# Antibody Fv variants against a putative endonuclease

The target is a putative endonuclease from Pseudomonadota.

Target sequence: MTWLVYLLECADGSYYAGITNRLEHRLEAHNSGEGARYTRSRRPVTVIATQTHSDRSEASKAEARLKRLPRSQKRAFFET

Starting Fv, with heavy and light chains each numbered sequentially: VH: QVQLQESGPGLVKPSETLSLTCTVSGFSITSYNLHWVRQAPGKGLEWLGVINLLGLTGYNTPFTSRLTISVDTSKNQFSLKLSSVTAADTAVYYCARGPRFTFDHWGQGTLVTVSS VL: EIVLTQSPDFQSVTPKEKVTITCRASQSVYKNLHWYQQKPDQSPKLLIKHASTLESGIPSRFSGSGSGTDFTLTINSLEAEDAATYYCQQSLQSPYTFGQGTKLEIK

Folding the sequences together gives this model.
Amino acid sequence: MTWLVYLLECADGSYYAGITNRLEHRLEAHNSGEGARYTRSRRPVTVIATQTHSDRSEASKAEARLKRLPRSQKRAFFET
Amino acid sequence: QVQLQESGPGLVKPSETLSLTCTVSGFSITSYNLHWVRQAPGKGLEWLGVINLLGLTGYNTPFTSRLTISVDTSKNQFSLKLSSVTAADTAVYYCARGPRFTFDHWGQGTLVTVSS
Amino acid sequence: EIVLTQSPDFQSVTPKEKVTITCRASQSVYKNLHWYQQKPDQSPKLLIKHASTLESGIPSRFSGSGSGTDFTLTINSLEAEDAATYYCQQSLQSPYTFGQGTKLEIK
């Protein structure tokens, strides 16, 4: 089972990072206001990058690294 | 304004290393992701790789063992080295910059021929 | 790796007519799909970004639509200068990939 680290761009231009094994469902949840508190007030959100990982544990480690990056460096994370 | 310009030898012998430099002006190379793209004669565009604003590289799968992209911030230049070339590496090589991975500015391209 | 398949490969077109080019992605790229024009012996030029946003300086006769896996580039009144090869490109996931190209020629 593959897991994704994903990056959203919110309506205010801010970024939100998460992990999922069902990106379409997760995106729908964000845009319906049931995804996360951060994105609820910043809808609509769009997917701008993804990165595939072999399992949830590896995706969670990658998400933690991504979340510590400043905004200007978050997109760069997805190139490696 | 914004300009990118490729330079380097137009002829490279098989098994040797293809080496190109892209000189940029009108922006700082530390502010953008910098890409190499090539196009074999009569063929489509092929993304080779990127060096991002953090100095990290990502390469297209067939090139991971042969391709090196590097940057020289003091000269506002970035470079491509492709080792062990064959005739299949004959192409026009473009440098490009890519905010949000859209290639909004391209160099003019330089033809590199791999031939004995 | 996300494969982009364009259709048609080649089209002979008449000036002032509407031209439609399609791009199909092997998996959803959401709106992370971009269009380029390449004239003979020139570098590619960005036309449309993020599926439907027209790049600054590009004539309004060009438009893009679609999301997910199916995308369309439209030229709404073809001009002779539009004879070129057109490429789609996805930016969702590395490695970044291009479609194989669609060549337009004037009749």

All structures are computed models of the target with its binder, and all binding outcomes are predicted from them rather than measured.

## The CDR3 loops of both chains

The first step is light Leu92Trp. The leucine rests against target Ala49 and Thr50, with a backbone hydrogen bond to the latter. As long as this replacement is included, the binder is predicted to fall far behind the starting design, which remains the current lead. No reliable binding pose emerges, possibly because tryptophan is too bulky to lie beside this strand.

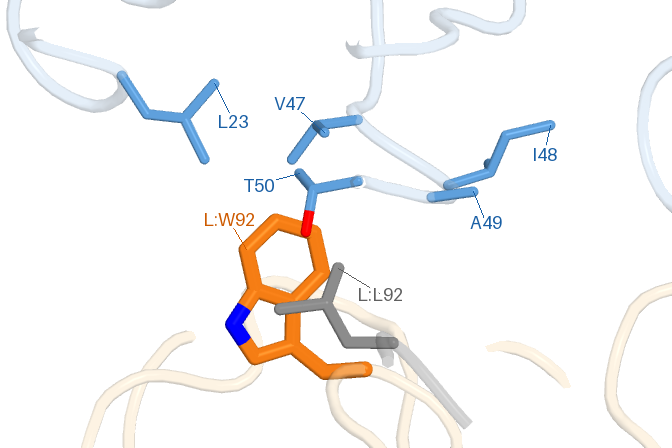
Light Leu92Trp is shown with the old side chain in gray, the new one in orange, and target residues, including Ala49 and Thr50, in blue. Here and below, any dashes link polar atoms that lie close in one sampled model; the text goes by what most predictions agree on, which may be fewer bonds.

Heavy Arg100Phe replaces an arginine that forms a salt bridge with target Glu9 and contacts the like-charged target Arg75. The predicted consequence is preserved binding, and the current lead stands. Phenylalanine keeps only the contact with Arg75, so relief from charge repulsion may offset the lost salt bridge.

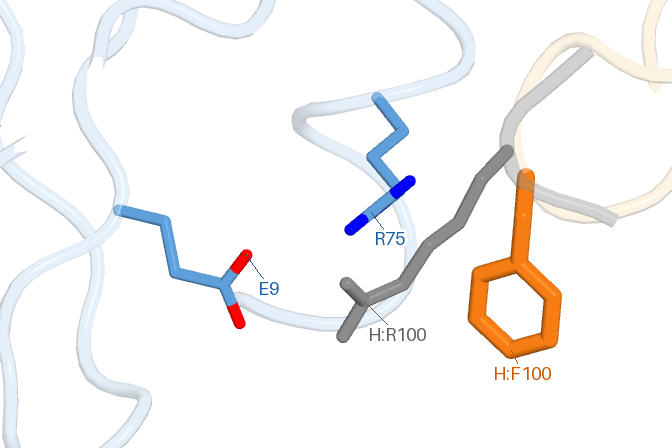
Heavy Arg100Phe is shown with target Glu9 and Arg75.

Light Tyr96Arg changes a tyrosine that only grazes target Phe78 and Glu79. If we introduce it, the models show tighter binding, and the variant becomes the current lead. Arginine forms a salt bridge with Glu79, while heavy Asn33 and Leu53 gain contact with target Ala76. Giving the acidic side chain a positive partner probably explains the gain.

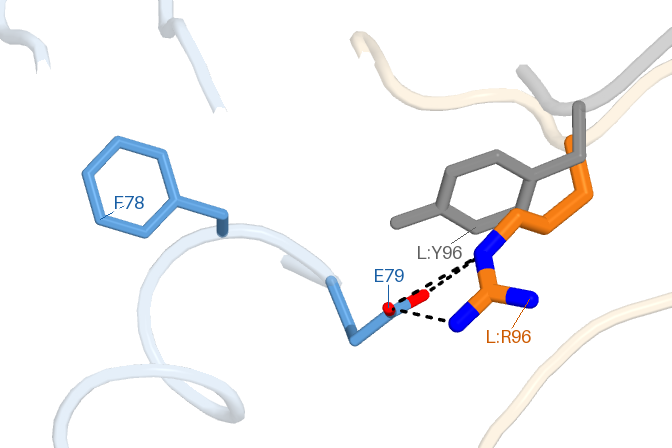
Light Tyr96Arg is shown with target Phe78 and Glu79.

## Heavy CDR2 and the light-chain contacts

The next step combines heavy Leu53Asp with light Leu92Ile. The heavy leucine lies against target Gln73 and Ala76, and the light one against target Ala49 and Thr50. With both included, the binder is expected to underperform the current lead, so neither is kept. Isoleucine preserves the strand contacts, but aspartate only skims target Ser72 and Ala76. A charge in place of a nonpolar contact is a plausible cause, although the replacements are not tested separately.

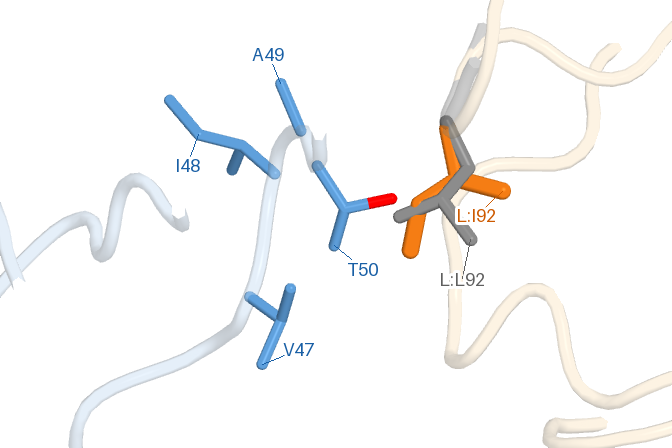
Light Leu92Ile is shown with target Val47, Ile48, Ala49 and Thr50.

Heavy Leu54Thr shortens a side chain that touches target Leu69 and Gln73. The computed consequence is essentially unchanged binding, and leucine stays. Threonine still meets Gln73 but no longer reaches Leu69, which suggests that the Leu69 contact contributes little.

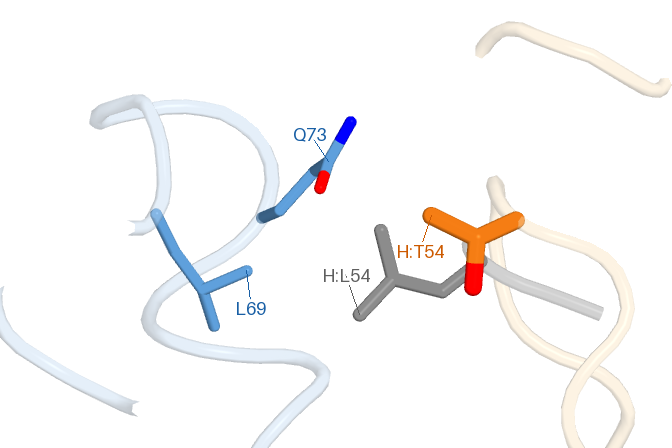
Heavy Leu54Thr is shown with target Leu69 and Gln73.

Heavy Gly58Gln adds a side chain where glycine makes marginal contact with target Glu79 and Thr80. When we introduce it, predicted binding loosens, and glycine is retained. Glutamine contacts both residues and hydrogen bonds to the Thr80 backbone, but heavy Asn33 loses target Ala76 and heavy Leu54 loses target Leu69. The added bulk may shift the neighboring loops.

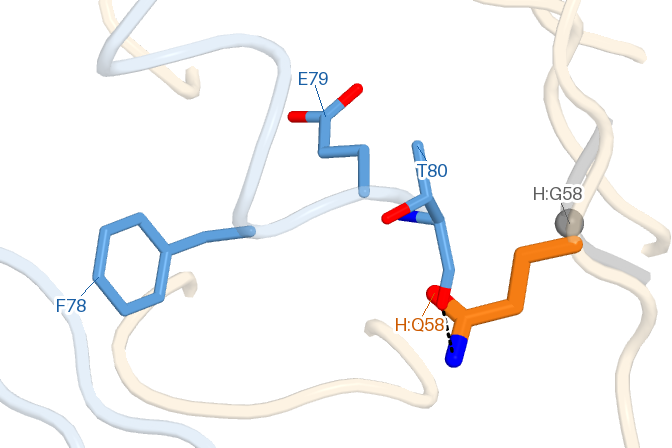
Heavy Gly58Gln is shown with target Phe78, Glu79 and Thr80.

Light Ser94Trp enlarges a residue that just brushes target Phe78 and Glu79. As long as it is present, the binder is predicted to trail the current lead, and it is set aside. Tryptophan lies against Glu79 and hydrogen bonds to its backbone, yet the same heavy-chain contacts disappear as in the preceding step. New local contacts again seem to come at the expense of the overall fit.

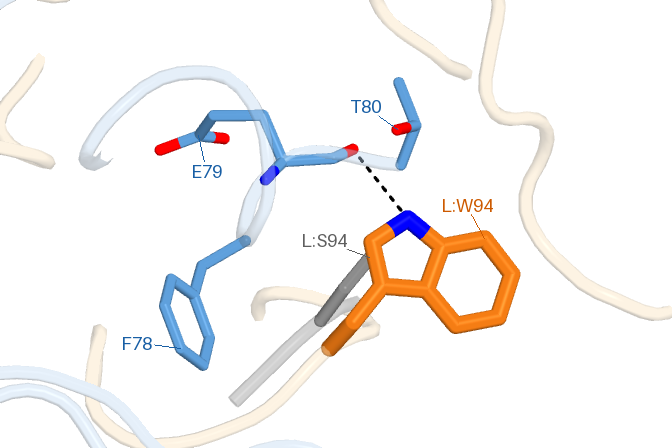
Light Ser94Trp is shown with target Phe78, Glu79 and Thr80.

Heavy Gly58Tyr is paired with light Asn32Leu. The glycine sits near target Glu79 and Thr80, while the asparagine hydrogen bonds to the backbone of target Val47 and touches Ile48. The predicted consequence is greatly weakened binding, and both are dropped. The binder cannot be placed with confidence. Crowding at heavy 58 and loss of the hydrogen-bonding amide at light 32 could each contribute.

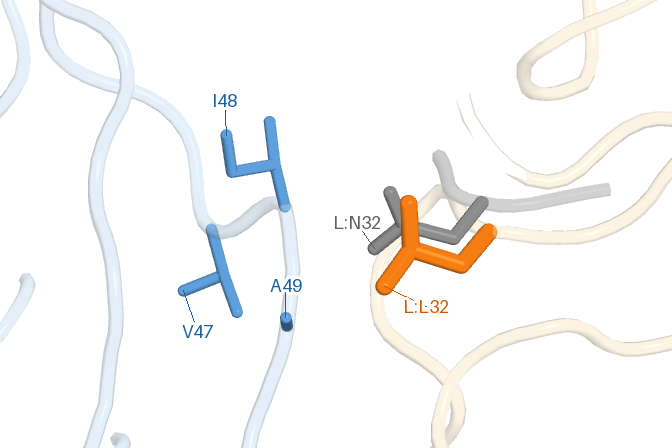
Light Asn32Leu is shown with target Val47, Ile48 and Ala49.

## Around the target's C-terminal helix

Heavy Phe101Met removes a ring that contacts target Ile48, Ala49, Arg75 and Glu79. If we make this replacement, modeled binding holds steady, and the current lead is unchanged. Methionine retains only the Glu79 contact, so the contacts do not explain why it is tolerated.

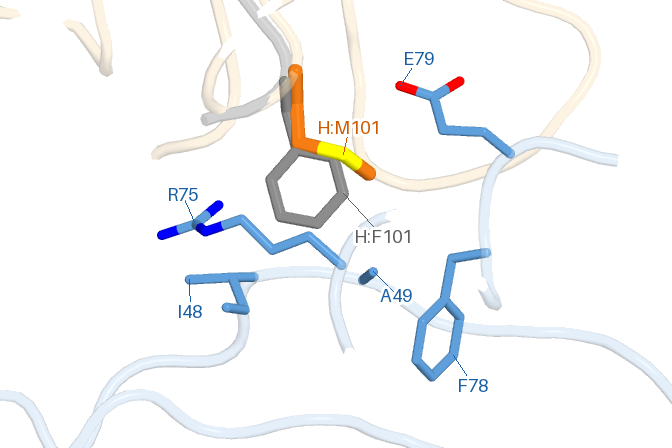
Heavy Phe101Met is shown with target Ile48, Ala49, Arg75, Phe78 and Glu79.

Heavy Leu54Ser and light Arg96Phe together replace the leucine beside target Leu69 and Gln73 and the arginine paired with target Glu79. With both in place, the binder is expected to underperform the current lead, and neither is adopted. Serine scarcely reaches Gln73, phenylalanine touches Glu79 without balancing its charge, and heavy Asn52 and Leu53 lose their hold on target Ala76. Either replacement could be responsible.

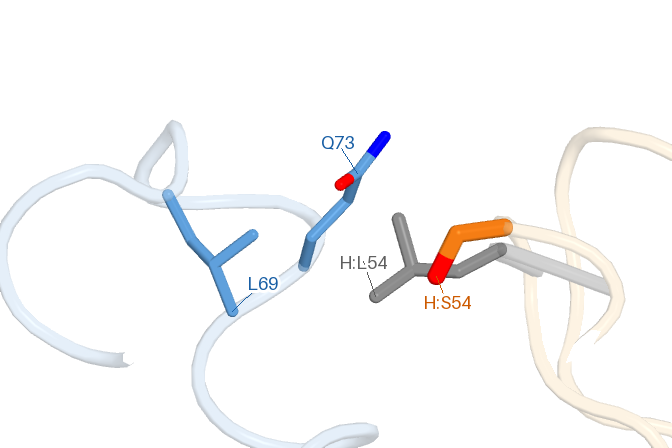
Heavy Leu54Ser is shown with target Leu69 and Gln73.

Light Arg96Trp changes only the arginine that forms the salt bridge with target Glu79. The computed consequence is weakened binding, so arginine stays. Tryptophan rests against target Phe78 and Glu79, and light Gln93 gains a hydrogen bond to target Thr52. As with the original tyrosine, an aromatic ring appears to suit this acidic site less well than a positive charge.

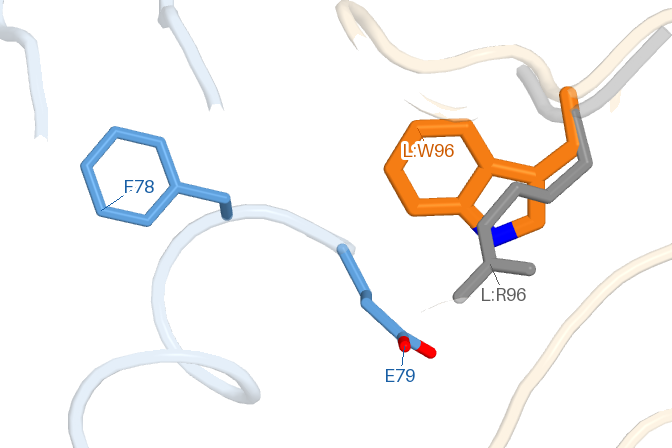
Light Arg96Trp is shown with target Phe78 and Glu79.

## The light chain beside target Val47 and Ile48

Light Ser91Asp alters a serine in faint contact with target Ile48. If we introduce it, predicted binding becomes much looser, and serine is kept. Aspartate makes the same faint contact, but light Asn32 loses Ile48 and heavy Phe101 loses target Ala49, although light Leu92 gains target Val47. One possible reason is the cost of partly burying a carboxylate that has no charged partner.

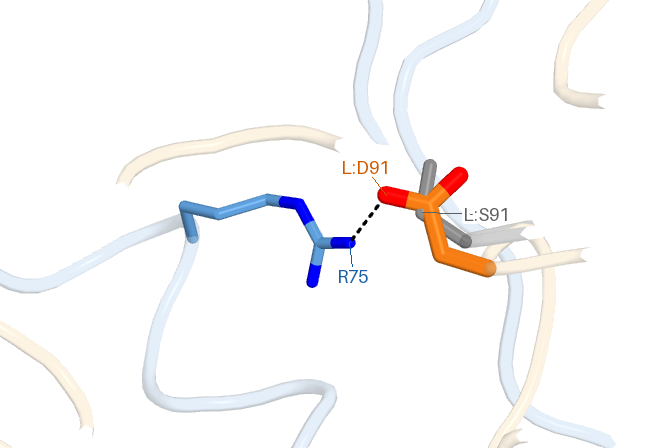
Light Ser91Asp is shown with target Arg75.

Light Tyr30Phe removes the hydroxyl from a tyrosine that lies against target Leu23, Leu27 and Val47 and hydrogen bonds to Glu24. With it included, the binder is predicted to track the current lead closely, and tyrosine remains. Phenylalanine contacts all the same residues without the hydrogen bond, so that bond probably adds little.

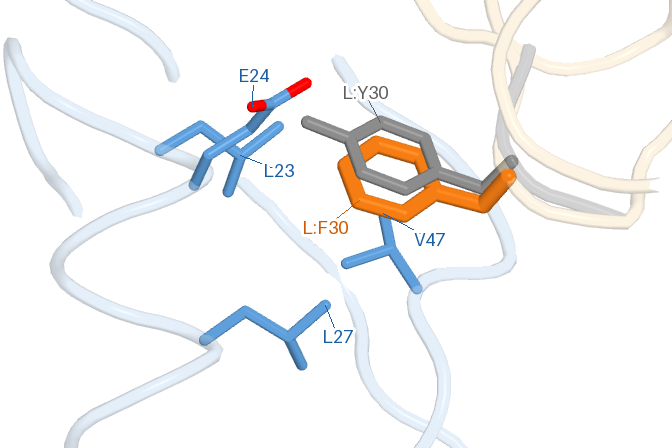
Light Tyr30Phe is shown with target Leu23, Glu24, Leu27 and Val47.

## The margins of the interface

Heavy Pro99Gln changes a CDR3 residue with no persistent target contact. The predicted consequence is strengthened binding, and this variant becomes the current lead. Glutamine makes no persistent contact either, so direct interactions do not explain the gain. Removing proline's backbone constraint may let the loop settle more favorably.

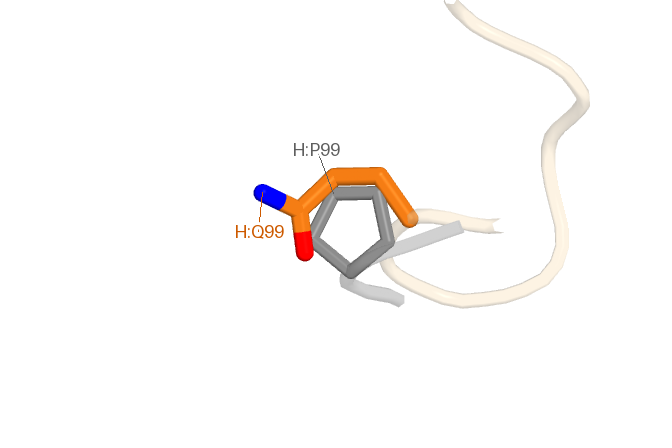
Heavy Pro99Gln is shown with no target residue near enough to draw.

Heavy Leu54Ser now comes alone, replacing the leucine that touches target Leu69 and Gln73. When we introduce it, the models show looser binding, and leucine is retained. Serine hydrogen bonds to Gln73, but heavy Asn52 and Leu53 again lose target Ala76, and heavy Asn33 loses target Glu79. Since threonine is tolerated, a somewhat larger, branched side chain may be needed to seat this loop.

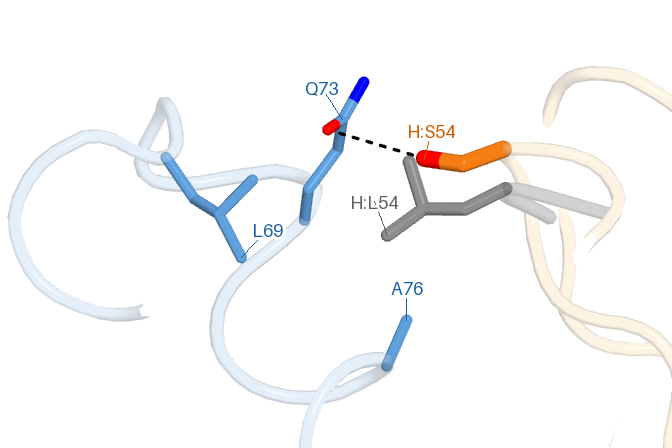
Heavy Leu54Ser is shown with target Leu69, Gln73 and Ala76.

Light Tyr30Glu puts an acid in place of the ring lying against target Leu23, Leu27 and Val47. As long as it is included, the binder is expected to roughly match the current lead, which stands. Glutamate still contacts Leu27 and Val47, perhaps through its methylene groups, so a ring seems unnecessary here.

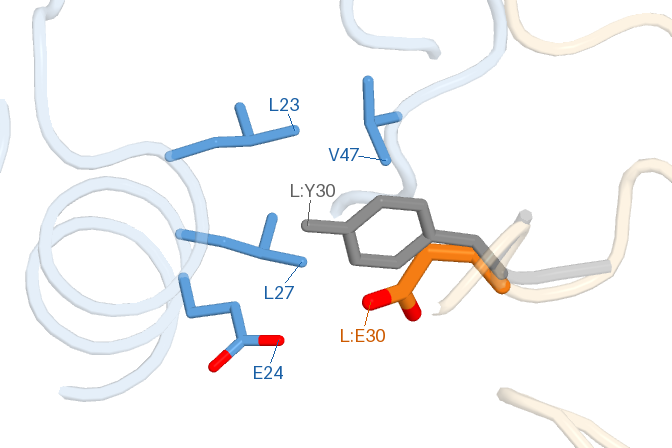
Light Tyr30Glu is shown with target Leu23, Glu24, Leu27 and Val47.

## Heavy CDR1 and CDR3

Heavy Asn33Ser is combined with heavy Gly98Thr. The asparagine touches target Ala76 and Glu79, whereas the glycine has no lasting target contact. The computed consequence is strengthened binding, and both enter the current lead. Each new residue hydrogen bonds to Glu79, while light Arg96 trades its salt bridge for a hydrogen bond to the backbone of target Phe78. Hydroxyl groups are good donors to a carboxylate, which may explain the gain, but neither replacement can be credited alone.

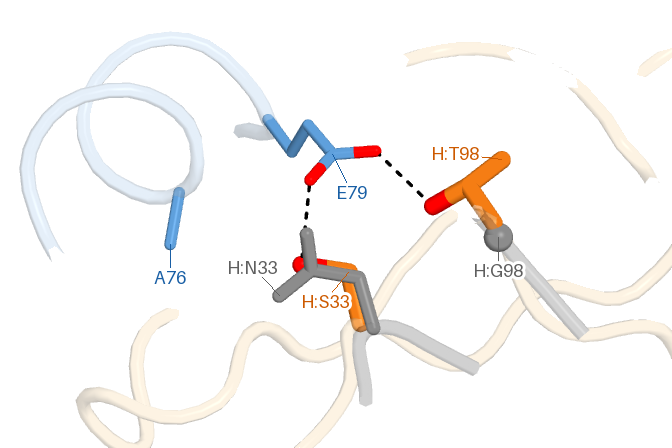
Heavy Asn33Ser and Gly98Thr are shown with target Ala76 and Glu79.

Heavy Arg100His replaces the arginine that pairs with target Glu9, leans on target Arg75 and lies near target Arg71. If we introduce it, predicted binding stays steady, and arginine is kept. Histidine retains only the Arg75 contact, and light Arg96 loses its bond to target Phe78. As with phenylalanine, lost attraction and reduced repulsion may roughly cancel.

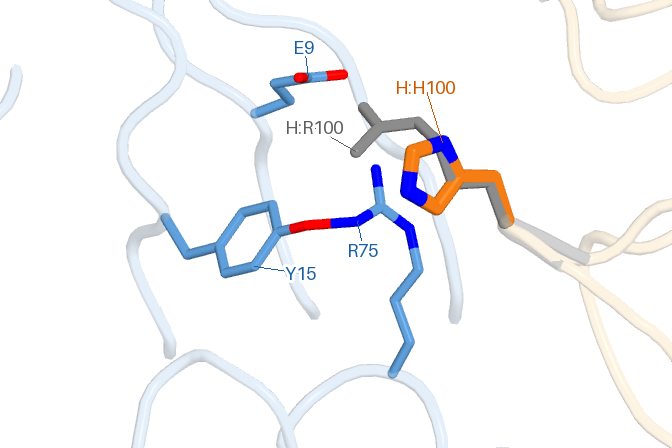
Heavy Arg100His is shown with target Glu9, Tyr15 and Arg75.

## The whole interface

The best design overall carries light Tyr96Arg with heavy Asn33Ser, Gly98Thr and Pro99Gln. It is predicted to bind far better than the starting design, and its interface is modeled with confidence.

Final sequence: VH: QVQLQESGPGLVKPSETLSLTCTVSGFSITSYSLHWVRQAPGKGLEWLGVINLLGLTGYNTPFTSRLTISVDTSKNQFSLKLSSVTAADTAVYYCARTQRFTFDHWGQGTLVTVSS VL: EIVLTQSPDFQSVTPKEKVTITCRASQSVYKNLHWYQQKPDQSPKLLIKHASTLESGIPSRFSGSGSGTDFTLTINSLEAEDAATYYCQQSLQSPRTFGQGTKLEIK

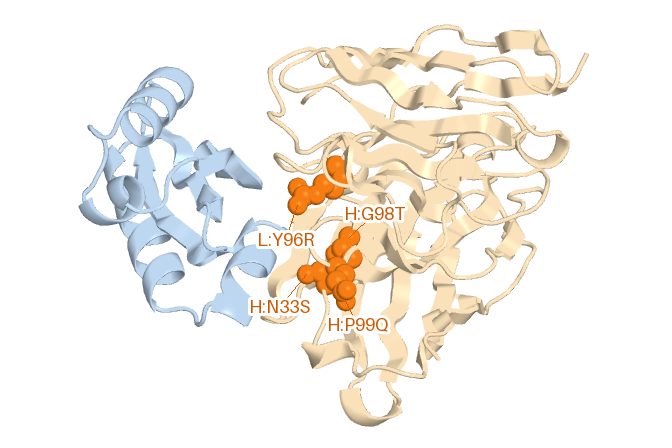
The whole final complex is shown with the target in pale blue, the binder in pale orange, and side chains that differ from the start as orange spheres.

The predictions favor polar partners around target Glu79: small hydroxyl side chains at heavy 33 and 98, taken as a pair, and arginine over an aromatic residue at light 96. They also favor glutamine over proline at heavy 99. Along the target's C-terminal helix, the preferred arrangement keeps heavy Asn52 bonded to the backbone, heavy Leu53 against target Gln73 and Ala76, and leucine or threonine at heavy 54. Along the target strand from Val47 to Thr50, it keeps light Asn32 and Leu92, which both hydrogen bond to the backbone.

Other contact positions are more permissive. Predicted binding is similar with tyrosine, phenylalanine or glutamate at light 30, with arginine, phenylalanine or histidine at heavy 100, and with phenylalanine or methionine at heavy 101.

Among single replacements, the predictions most strongly disfavor tryptophan at light 92 and aspartate at light 91. They also disfavor serine at heavy 54 and added bulk at heavy 58 or light 94, even when that bulk makes new contacts. Aspartate at heavy 53 and leucine at light 32 are suspect, though each appears only alongside another replacement.